The target is a head-tail adaptor protein, of the kind that helps join a bacteriophage's head to its tail. Its binding site combines a short, arginine-bearing helix near the N terminus, the face of several strands and neighbouring loops.

Target sequence: MSRVGRLLNTSVPVWRAVTVDDGGGGQETTWVQIGTPRARRSQPTARERQAADQAESRLDETWYFHPGTDVRRGDELRPPGRVVEVFATFDPSEPGTYLRADCTVRQPTVES

Starting design, a 63-residue helical minibinder: NSYYSEYEYEENQEFIKSAYEITKEIIADKRKNGSYSKEDRDMLEMLLFDADVADIVEALLAQ

A model of the two together, with the target as the first chain:
Amino acid sequence: MSRVGRLLNTSVPVWRAVTVDDGGGGQETTWVQIGTPRARRSQPTARERQAADQAESRLDETWYFHPGTDVRRGDELRPPGRVVEVFATFDPSEPGTYLRADCTVRQPTVES
Amino acid sequence: NSYYSEYEYEENQEFIKSAYEITKEIIADKRKNGSYSKEDRDMLEMLLFDADVADIVEALLAQ
Repeated sequence: MSRVGRLLNTSVPVWRAVTVDDGGGGQETTWVQIGTPRARRSQPTARERQAADQAESRLDETWYFHPGTDVRRGDELRPPGRVVEVFATFDPSEPGTYLRADCTVRQPTVES
Repeated sequence: NSYYSEYEYEENQEFIKSAYEITKEIIADKRKNGSYSKEDRDMLEMLLFDADVADIVEALLAQ
């Protein structure tokens, strides 16, 4: 097992919005589960949070995966009790060691 | 804040232990080989940006 694999201490459902034609000229968006890859949920350091704020992004969590894992910008990670939106991905160049997803945590909308 | 860590306290303890052990292995390999591998440099970057272990990793690297 790779050293990265020893740090991927959980798994997380990955969901992706898919748009399909409805046959009447409109489109329908539905969410599909892409997989449940091994993962590590990380809280970024204060420095990384500040750097994201300077780029006008709210970086709440970083999630790490094996390199080549199918996670993309716009995907939702759905751990128990919350929804986490991926706004950027990064992997080190060849050969990759991990895939990093920079995320904003969405809280459930309270209808009132 | 409880929203950020409430589900991960115990999982984080195991993660912290693994990060500590892996960092010591990387340092030992670097001393044996004279340099860090690309994978080990990437791993240290990952660990140094993780708020739970960055200080521990920095301390080990400073020894």

Nothing here is measured by experiment: both the structures and the effects on binding are computed.

In the starting model, the binder's first two helices lie against target Arg3, Arg6 and Leu7. The second also reaches the target loop from Pro92 to Tyr98, and the binder loop that follows runs beside target Arg40 to Thr45. Every mutation is made in the binder, and each candidate is compared with the baseline, the best design so far.

## Candidate 1: Ile26Glu and Leu48His

Carrying Ile26Glu and Leu48His, the binder is predicted to fall far short of the baseline. Ile26, on helix 1, rests against target Arg3, while Leu48, on helix 2, only grazes target Thr45. The candidate has no reliable bound arrangement, so its new contacts are unknown. Replacing two hydrophobic side chains with polar ones may disturb packing, but the blame cannot be divided. Neither is kept.

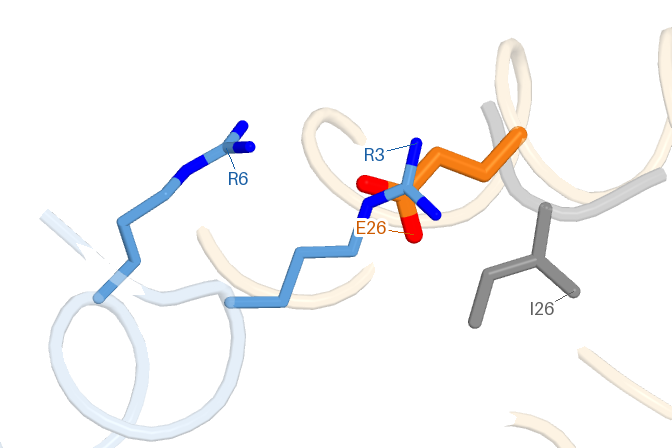
Ile26Glu laid onto the baseline's pose near target Arg3 and Arg6, with the old side chain gray, the new one orange and target residues blue. These views use one predicted model apiece and draw its polar contacts as dashes; the description keeps to bonds found in a majority of the models.

## Candidate 2: Asp29Trp and Met46Glu

Under Asp29Trp and Met46Glu, predicted binding is severely impaired. In the baseline, Asp29 forms a salt bridge with target Arg3, and Met46 on helix 2 nestles among target Leu7, Tyr64 and Tyr98. The candidate cannot be placed with confidence. Losing an ion pair and putting a carboxylate into a hydrophobic patch are both plausible causes, and both mutations are dropped.

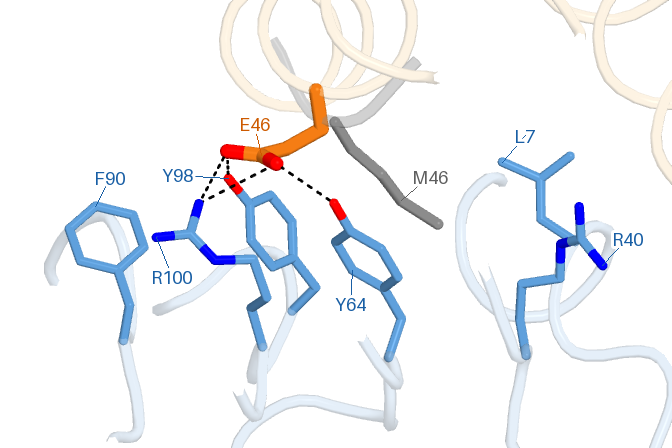
Met46Glu with target residues including Leu7, Tyr64, Phe90 and Tyr98.

## Candidate 3: Ala19Thr and Asp40Leu

Weaker binding is computed for Ala19Thr with Asp40Leu. Binder position 19 makes only glancing contact as either residue. Asp40 on helix 2 pairs with target Arg3, whereas leucine finds no lasting partner. Helix 1 also loses hydrogen bonds to target Asn9 and Arg40 and some packing on Arg3, although the binder loop gains packing. The missing salt bridge is a likely contributor, but it is not tested alone. The baseline stands.

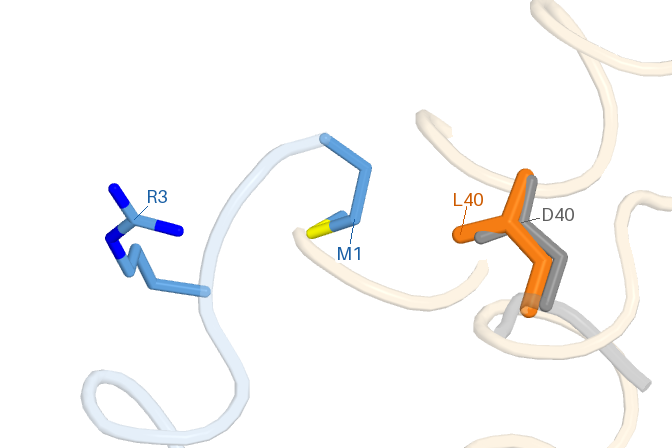
Asp40Leu beside target Met1 and Arg3.

## Candidate 4: Ile27Val

The predicted verdict on Ile27Val is essentially unchanged binding. Neither side chain at this helix 1 position keeps contact with the target, so trimming a methylene group appears to matter little to the interface. Ile27 stays.

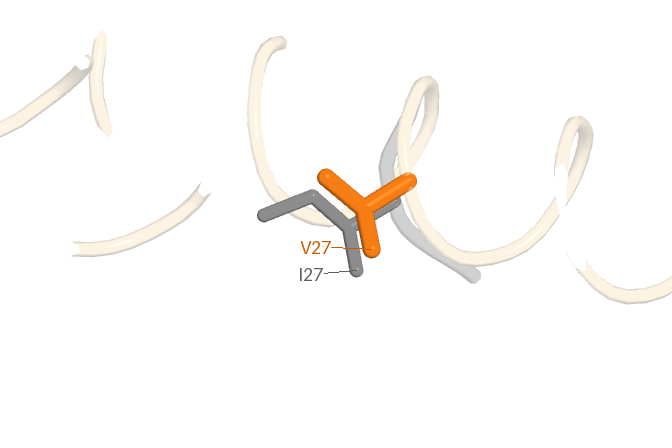
Ile27Val, with no target residue near enough to be drawn.

## Candidate 5: Glu39Tyr and Asp50Tyr

The variant with Glu39Tyr and Asp50Tyr is modelled as strongly detrimental. Glu39 on helix 2 merely brushes the target, but Asp50, in the binder loop, makes a salt bridge to target Arg40 and a hydrogen bond to target Ser42. Tyrosine is bulkier and lacks the charge, which may account for the loss. With paired mutations and no trustworthy model of the complex, that remains an inference. Both are set aside.

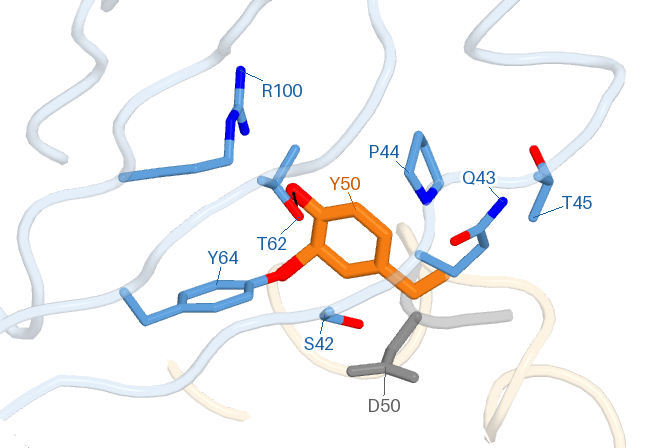
Asp50Tyr with target residues including Ser42, Gln43, Tyr64 and Arg100.

## Candidate 6: Glu25Gln

Carrying Glu25Gln, the binder roughly matches the baseline in predicted binding. Glu25 on helix 1 forms salt bridges with target Arg3 and Arg6, and glutamine retains a hydrogen bond to Arg6. Some packing is lost elsewhere, but binder Glu21 now pairs with that same arginine, perhaps covering for the missing charge. The mutation is not adopted.

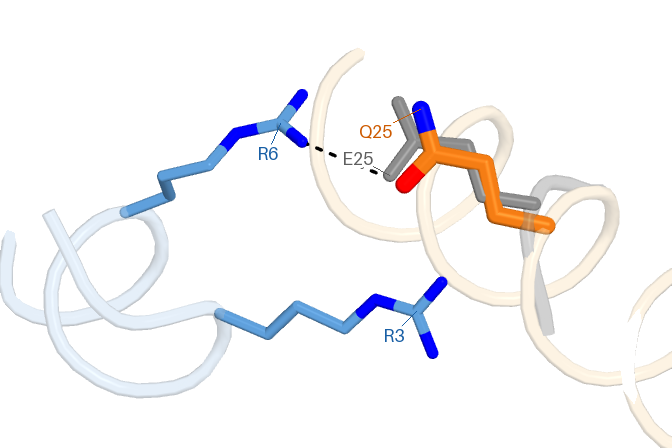
Glu25Gln beside target Arg3 and Arg6.

## Candidate 7: Glu8Gln

Under Glu8Gln, predicted binding is preserved. The salt bridge from Glu8, early in helix 1, to target Arg41 gives way to a faint contact. Ion pairs open to water often contribute little net energy, which may be the case here. Glu8 remains.

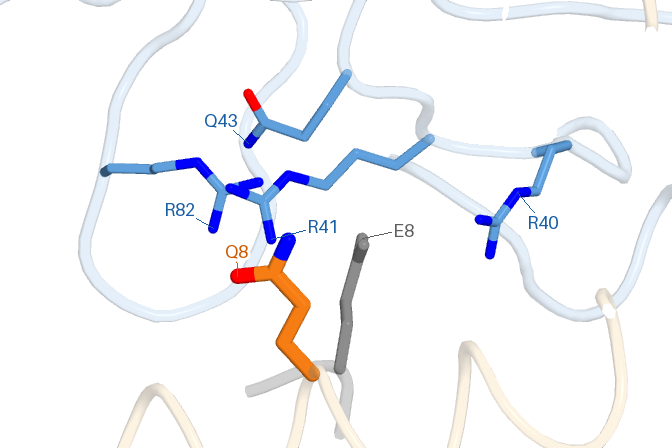
Glu8Gln near target Arg40, Arg41, Gln43 and Arg82.

## Candidate 8: Ala51Lys

Computed binding is about the same with Ala51Lys. Both residues lie against target Gln43 and share a main-chain hydrogen bond with it, an interaction that requires no particular side chain. New contacts from binder Glu8 to target Arg82 and from binder Phe49 to target Arg100 bring no evident advantage, and the baseline is retained.

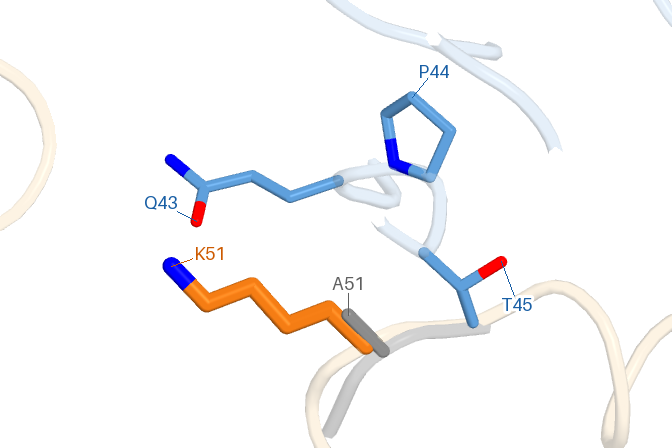
Ala51Lys alongside target Gln43, Pro44 and Thr45.

## Candidate 9: Glu25Asp

The verdict on Glu25Asp is no appreciable change in predicted binding. The shorter acid scarcely reaches target Arg3 and Arg6, so the salt bridges lapse, as does the backbone hydrogen bond from binder Glu11 to target Asn9. Together with Glu25Gln, this suggests that the ion pairs at position 25 are dispensable in this setting. Glu25 stays.

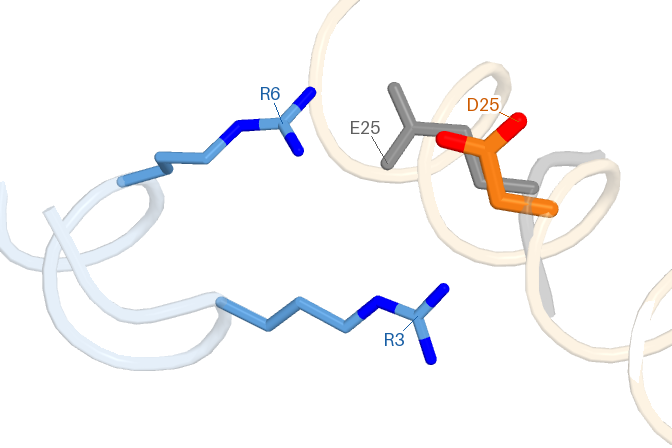
Glu25Asp beside target Arg3 and Arg6.

## Candidate 10: Ala51Gln

The Ala51Gln mutation is modelled as inconsequential. Glutamine keeps the packing and the main-chain hydrogen bond with target Gln43. Since alanine, lysine and glutamine fare alike, this loop position seems to work mainly through its backbone. Alanine is retained.

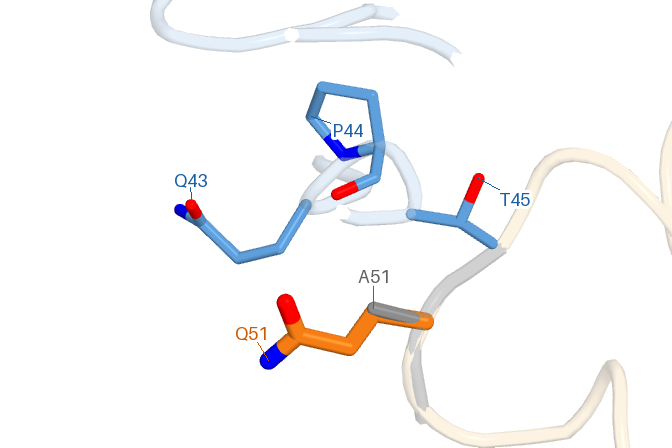
Ala51Gln alongside target Gln43, Pro44 and Thr45.

## Candidate 11: Met43Glu and Phe49Tyr

With Met43Glu and Phe49Tyr, the binder is expected to underperform the baseline by a wide margin. Met43 on helix 2 fits among target Arg3, Val4, Leu7 and Thr97. Phe49 leans on target Glu48 and bonds, backbone to backbone, with target Thr45. No dependable complex emerges for the candidate. Burying a charge at position 43 seems more disruptive than adding a hydroxyl at 49, though the two effects are not separated. Both mutations are discarded.

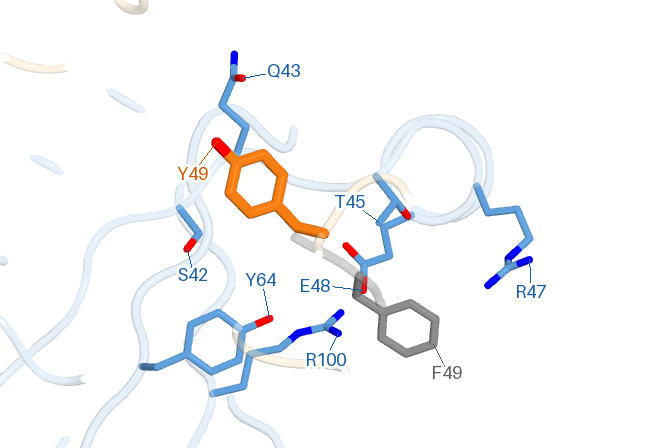
Phe49Tyr with target residues including Thr45, Glu48, Tyr64 and Arg100.

## Candidate 12: Glu11Leu

Under Glu11Leu, predicted binding is improved. Glu11 on helix 1 engages target Asn9 through a backbone hydrogen bond, and leucine keeps that bond while also packing against the asparagine. Elsewhere, binder Glu8 gains a salt bridge to target Arg82 and binder Phe49 meets target Thr62. A nonpolar side chain probably covers this surface at less cost than a carboxylate, which must shed tightly held water. This candidate becomes the baseline.

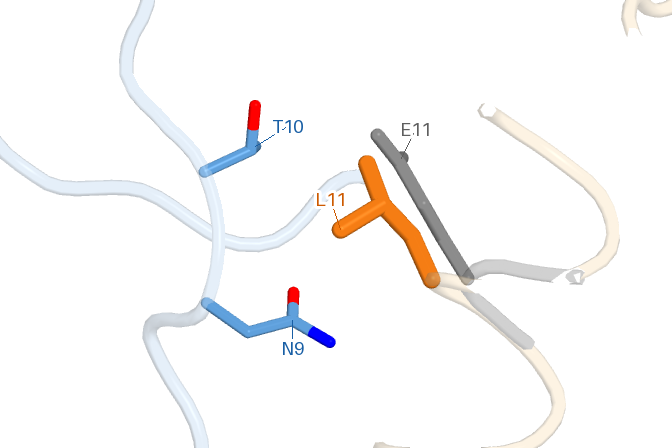
Glu11Leu next to target Asn9 and Thr10.

## Candidate 13: Glu45Gln

Tighter binding is computed for Glu45Gln. Either residue at this helix 2 position only skims target Pro92 and Tyr98, so its own contacts do not explain the gain. Nearby, binder Asp42 adds a hydrogen bond to the backbone of target Thr97, packs against target Tyr98 and bonds to it through its own backbone. Binder Lys38 loses a hydrogen bond to target Ser93, and binder Phe49 leaves target Thr62. Removing a negative charge one turn from Asp42 may let that residue settle against the target loop. Glu45Gln is carried forward with Glu11Leu.

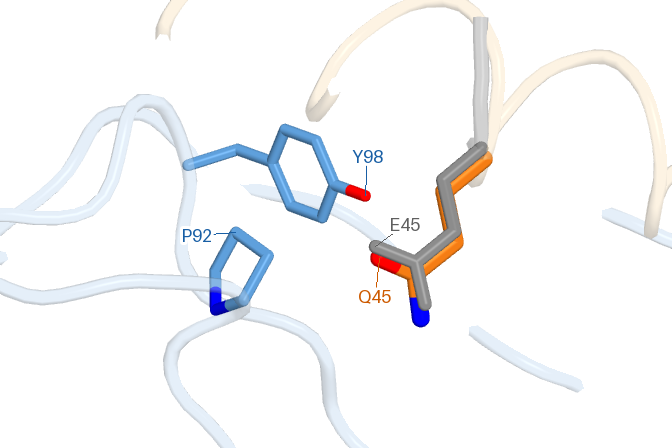
Glu45Gln near target Pro92 and Tyr98.

## Candidate 14: Ile22Pro and Glu39Arg

The predicted verdict on Ile22Pro with Glu39Arg is reduced binding. Ile22 lies against target Arg3, Arg6 and Leu7, of which proline keeps only Leu7. Binder position 39 rests on target Thr97 before and after. Contacts shift along helix 1, with losses at Leu11, Asn12 and Phe15 and gains at Glu14 and Ser18. That pattern fits a helix distorted by proline, although the added arginine may share responsibility. Neither mutation is kept.

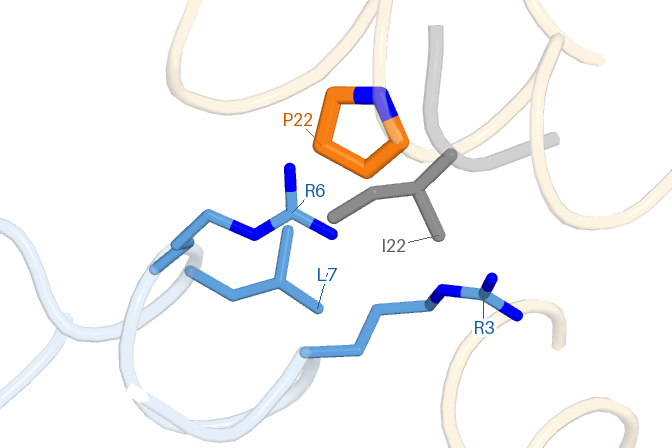
Ile22Pro beside target Arg3, Arg6 and Leu7.

## Candidate 15: Glu25Asp and Lys38Asp

The pairing of Glu25Asp and Lys38Asp is modelled as highly detrimental. Asp25 keeps a salt bridge to target Arg6 but not to Arg3. Lys38 on helix 2 touches target Ser93 and donates a hydrogen bond to the backbone of target Pro95, whereas aspartate sits against the like-charged target Glu94. Binder Asp42 also loses part of its hold on that loop. Because Glu25Asp alone is tolerated on an earlier baseline, repulsion at position 38 is the likelier cause. The baseline holds.

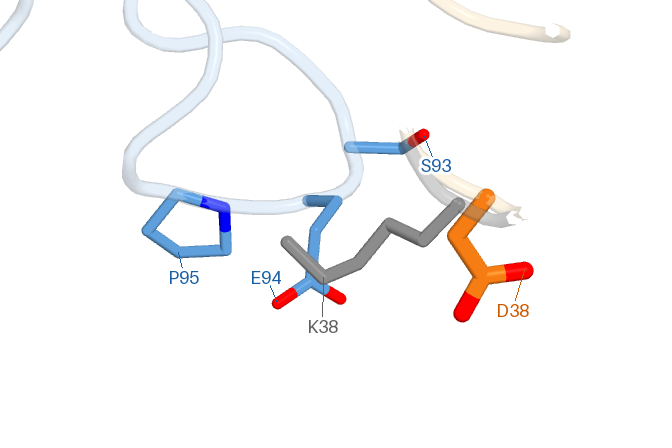
Lys38Asp with target Ser93, Glu94 and Pro95.

## Candidate 16: Ile26Gln

Carrying Ile26Gln, the binder is predicted to bind far less well than the baseline. Ile26 has only marginal contact with target Arg3 in this baseline, yet the glutamine variant yields no convincing bound structure. So slight a contact hardly explains so large an effect. Isoleucine may instead support the packing of the binder's own helices, which would also fit the result of candidate 1. Ile26 stays.

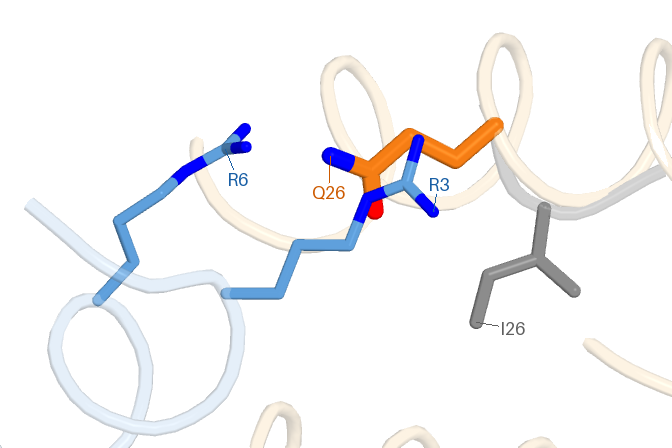
Ile26Gln laid onto the baseline's pose near target Arg3 and Arg6.

## Candidate 17: Met43Ile and Phe49Ala

Under Met43Ile and Phe49Ala, modelled binding improves. Ile43 stays against target Arg3, Val4 and Thr97, though it no longer reaches Leu7. Ala49 preserves both the main-chain hydrogen bond to target Thr45 and the contact with target Glu48, and binder Ala51 now also packs against Thr45. Isoleucine may supply a less flexible hydrophobic contact, or removing the ring may let the binder loop sit closer, but neither mutation can be credited alone. Both enter the baseline.

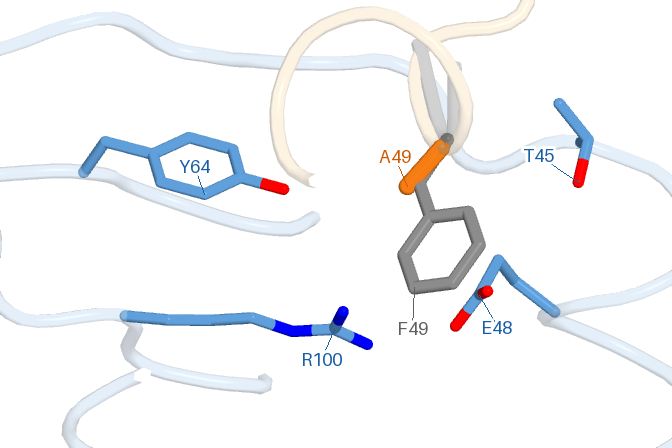
Phe49Ala with target Thr45, Glu48, Tyr64 and Arg100.

## Candidate 18: Asp50Tyr

Weaker binding is computed for Asp50Tyr alone. The salt bridge to target Arg40 and the hydrogen bond to target Ser42 are exchanged for packing on Ser42 and Gln43, and binder Glu8, Leu11 and Ile43 lose contacts as well. An aromatic ring apparently cannot replace a small carboxylate in this polar spot. The decline is milder than in candidate 5, which has a second mutation and a different baseline. Asp50 is retained.

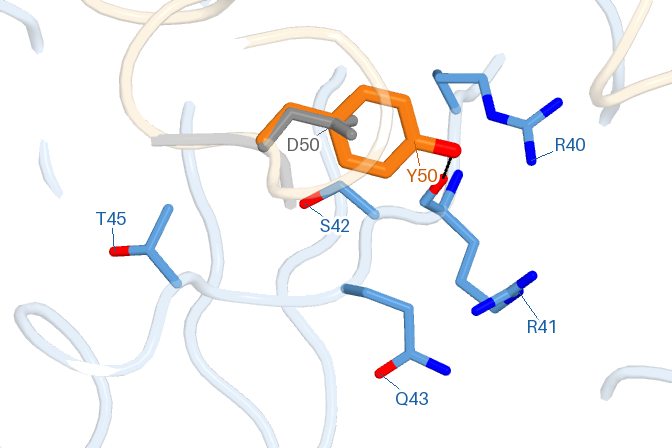
Asp50Tyr with target Arg40, Arg41, Ser42, Gln43 and Thr45.

## The resulting design

The best design is candidate 17, which carries Glu11Leu, Met43Ile, Glu45Gln and Phe49Ala. It is predicted to bind far better than the starting design, and its interface is modelled with confidence.

Final sequence: NSYYSEYEYELNQEFIKSAYEITKEIIADKRKNGSYSKEDRDILQMLLADADVADIVEALLAQ

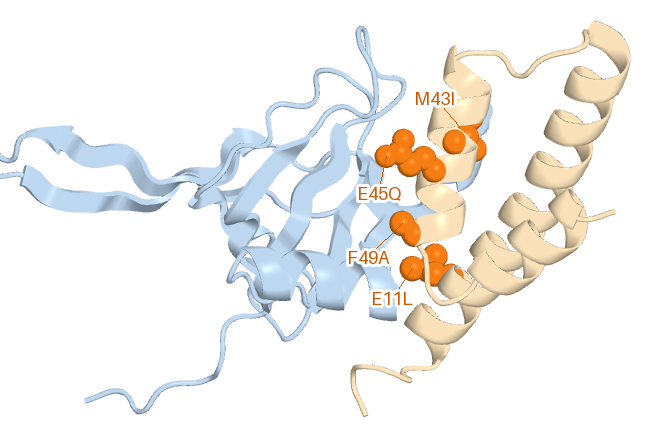
The whole final complex, with the target pale blue, the binder pale orange and the side chains that differ from the start as orange spheres.

## What the target asks of a binder

The predictions favor a hydrophobic centre bordered by matched charges. Binder Phe15, Ile22, Ile43, Met46 and Leu47 cover the patch around target Val4, Leu7, Tyr64 and Tyr98, with a hydrophobic Ile26 alongside and leucine preferred to glutamate at position 11. Binder Asp29 and Asp40 face target Arg3, while Asp50 and Asp52 face target Arg40. Of these acids, only Asp50 has its value tested in isolation.

At the target loop from Pro92 to Tyr98, the favored arrangement has binder Lys38, a hydrogen-bonding Asp42 and a neutral Gln45. Binder positions 49 and 51 hydrogen-bond through the main chain, and alanine suffices at both. Positions 8, 25 and 27 tolerate the conservative changes tried.

The predictions argue against a polar residue at binder position 26 and tyrosine at 50. On the less certain evidence of paired mutations, they also disfavor acids at 43 or 46, proline at 22, loss of the acids at 29 or 40, and a negative charge at 38, next to target Glu94.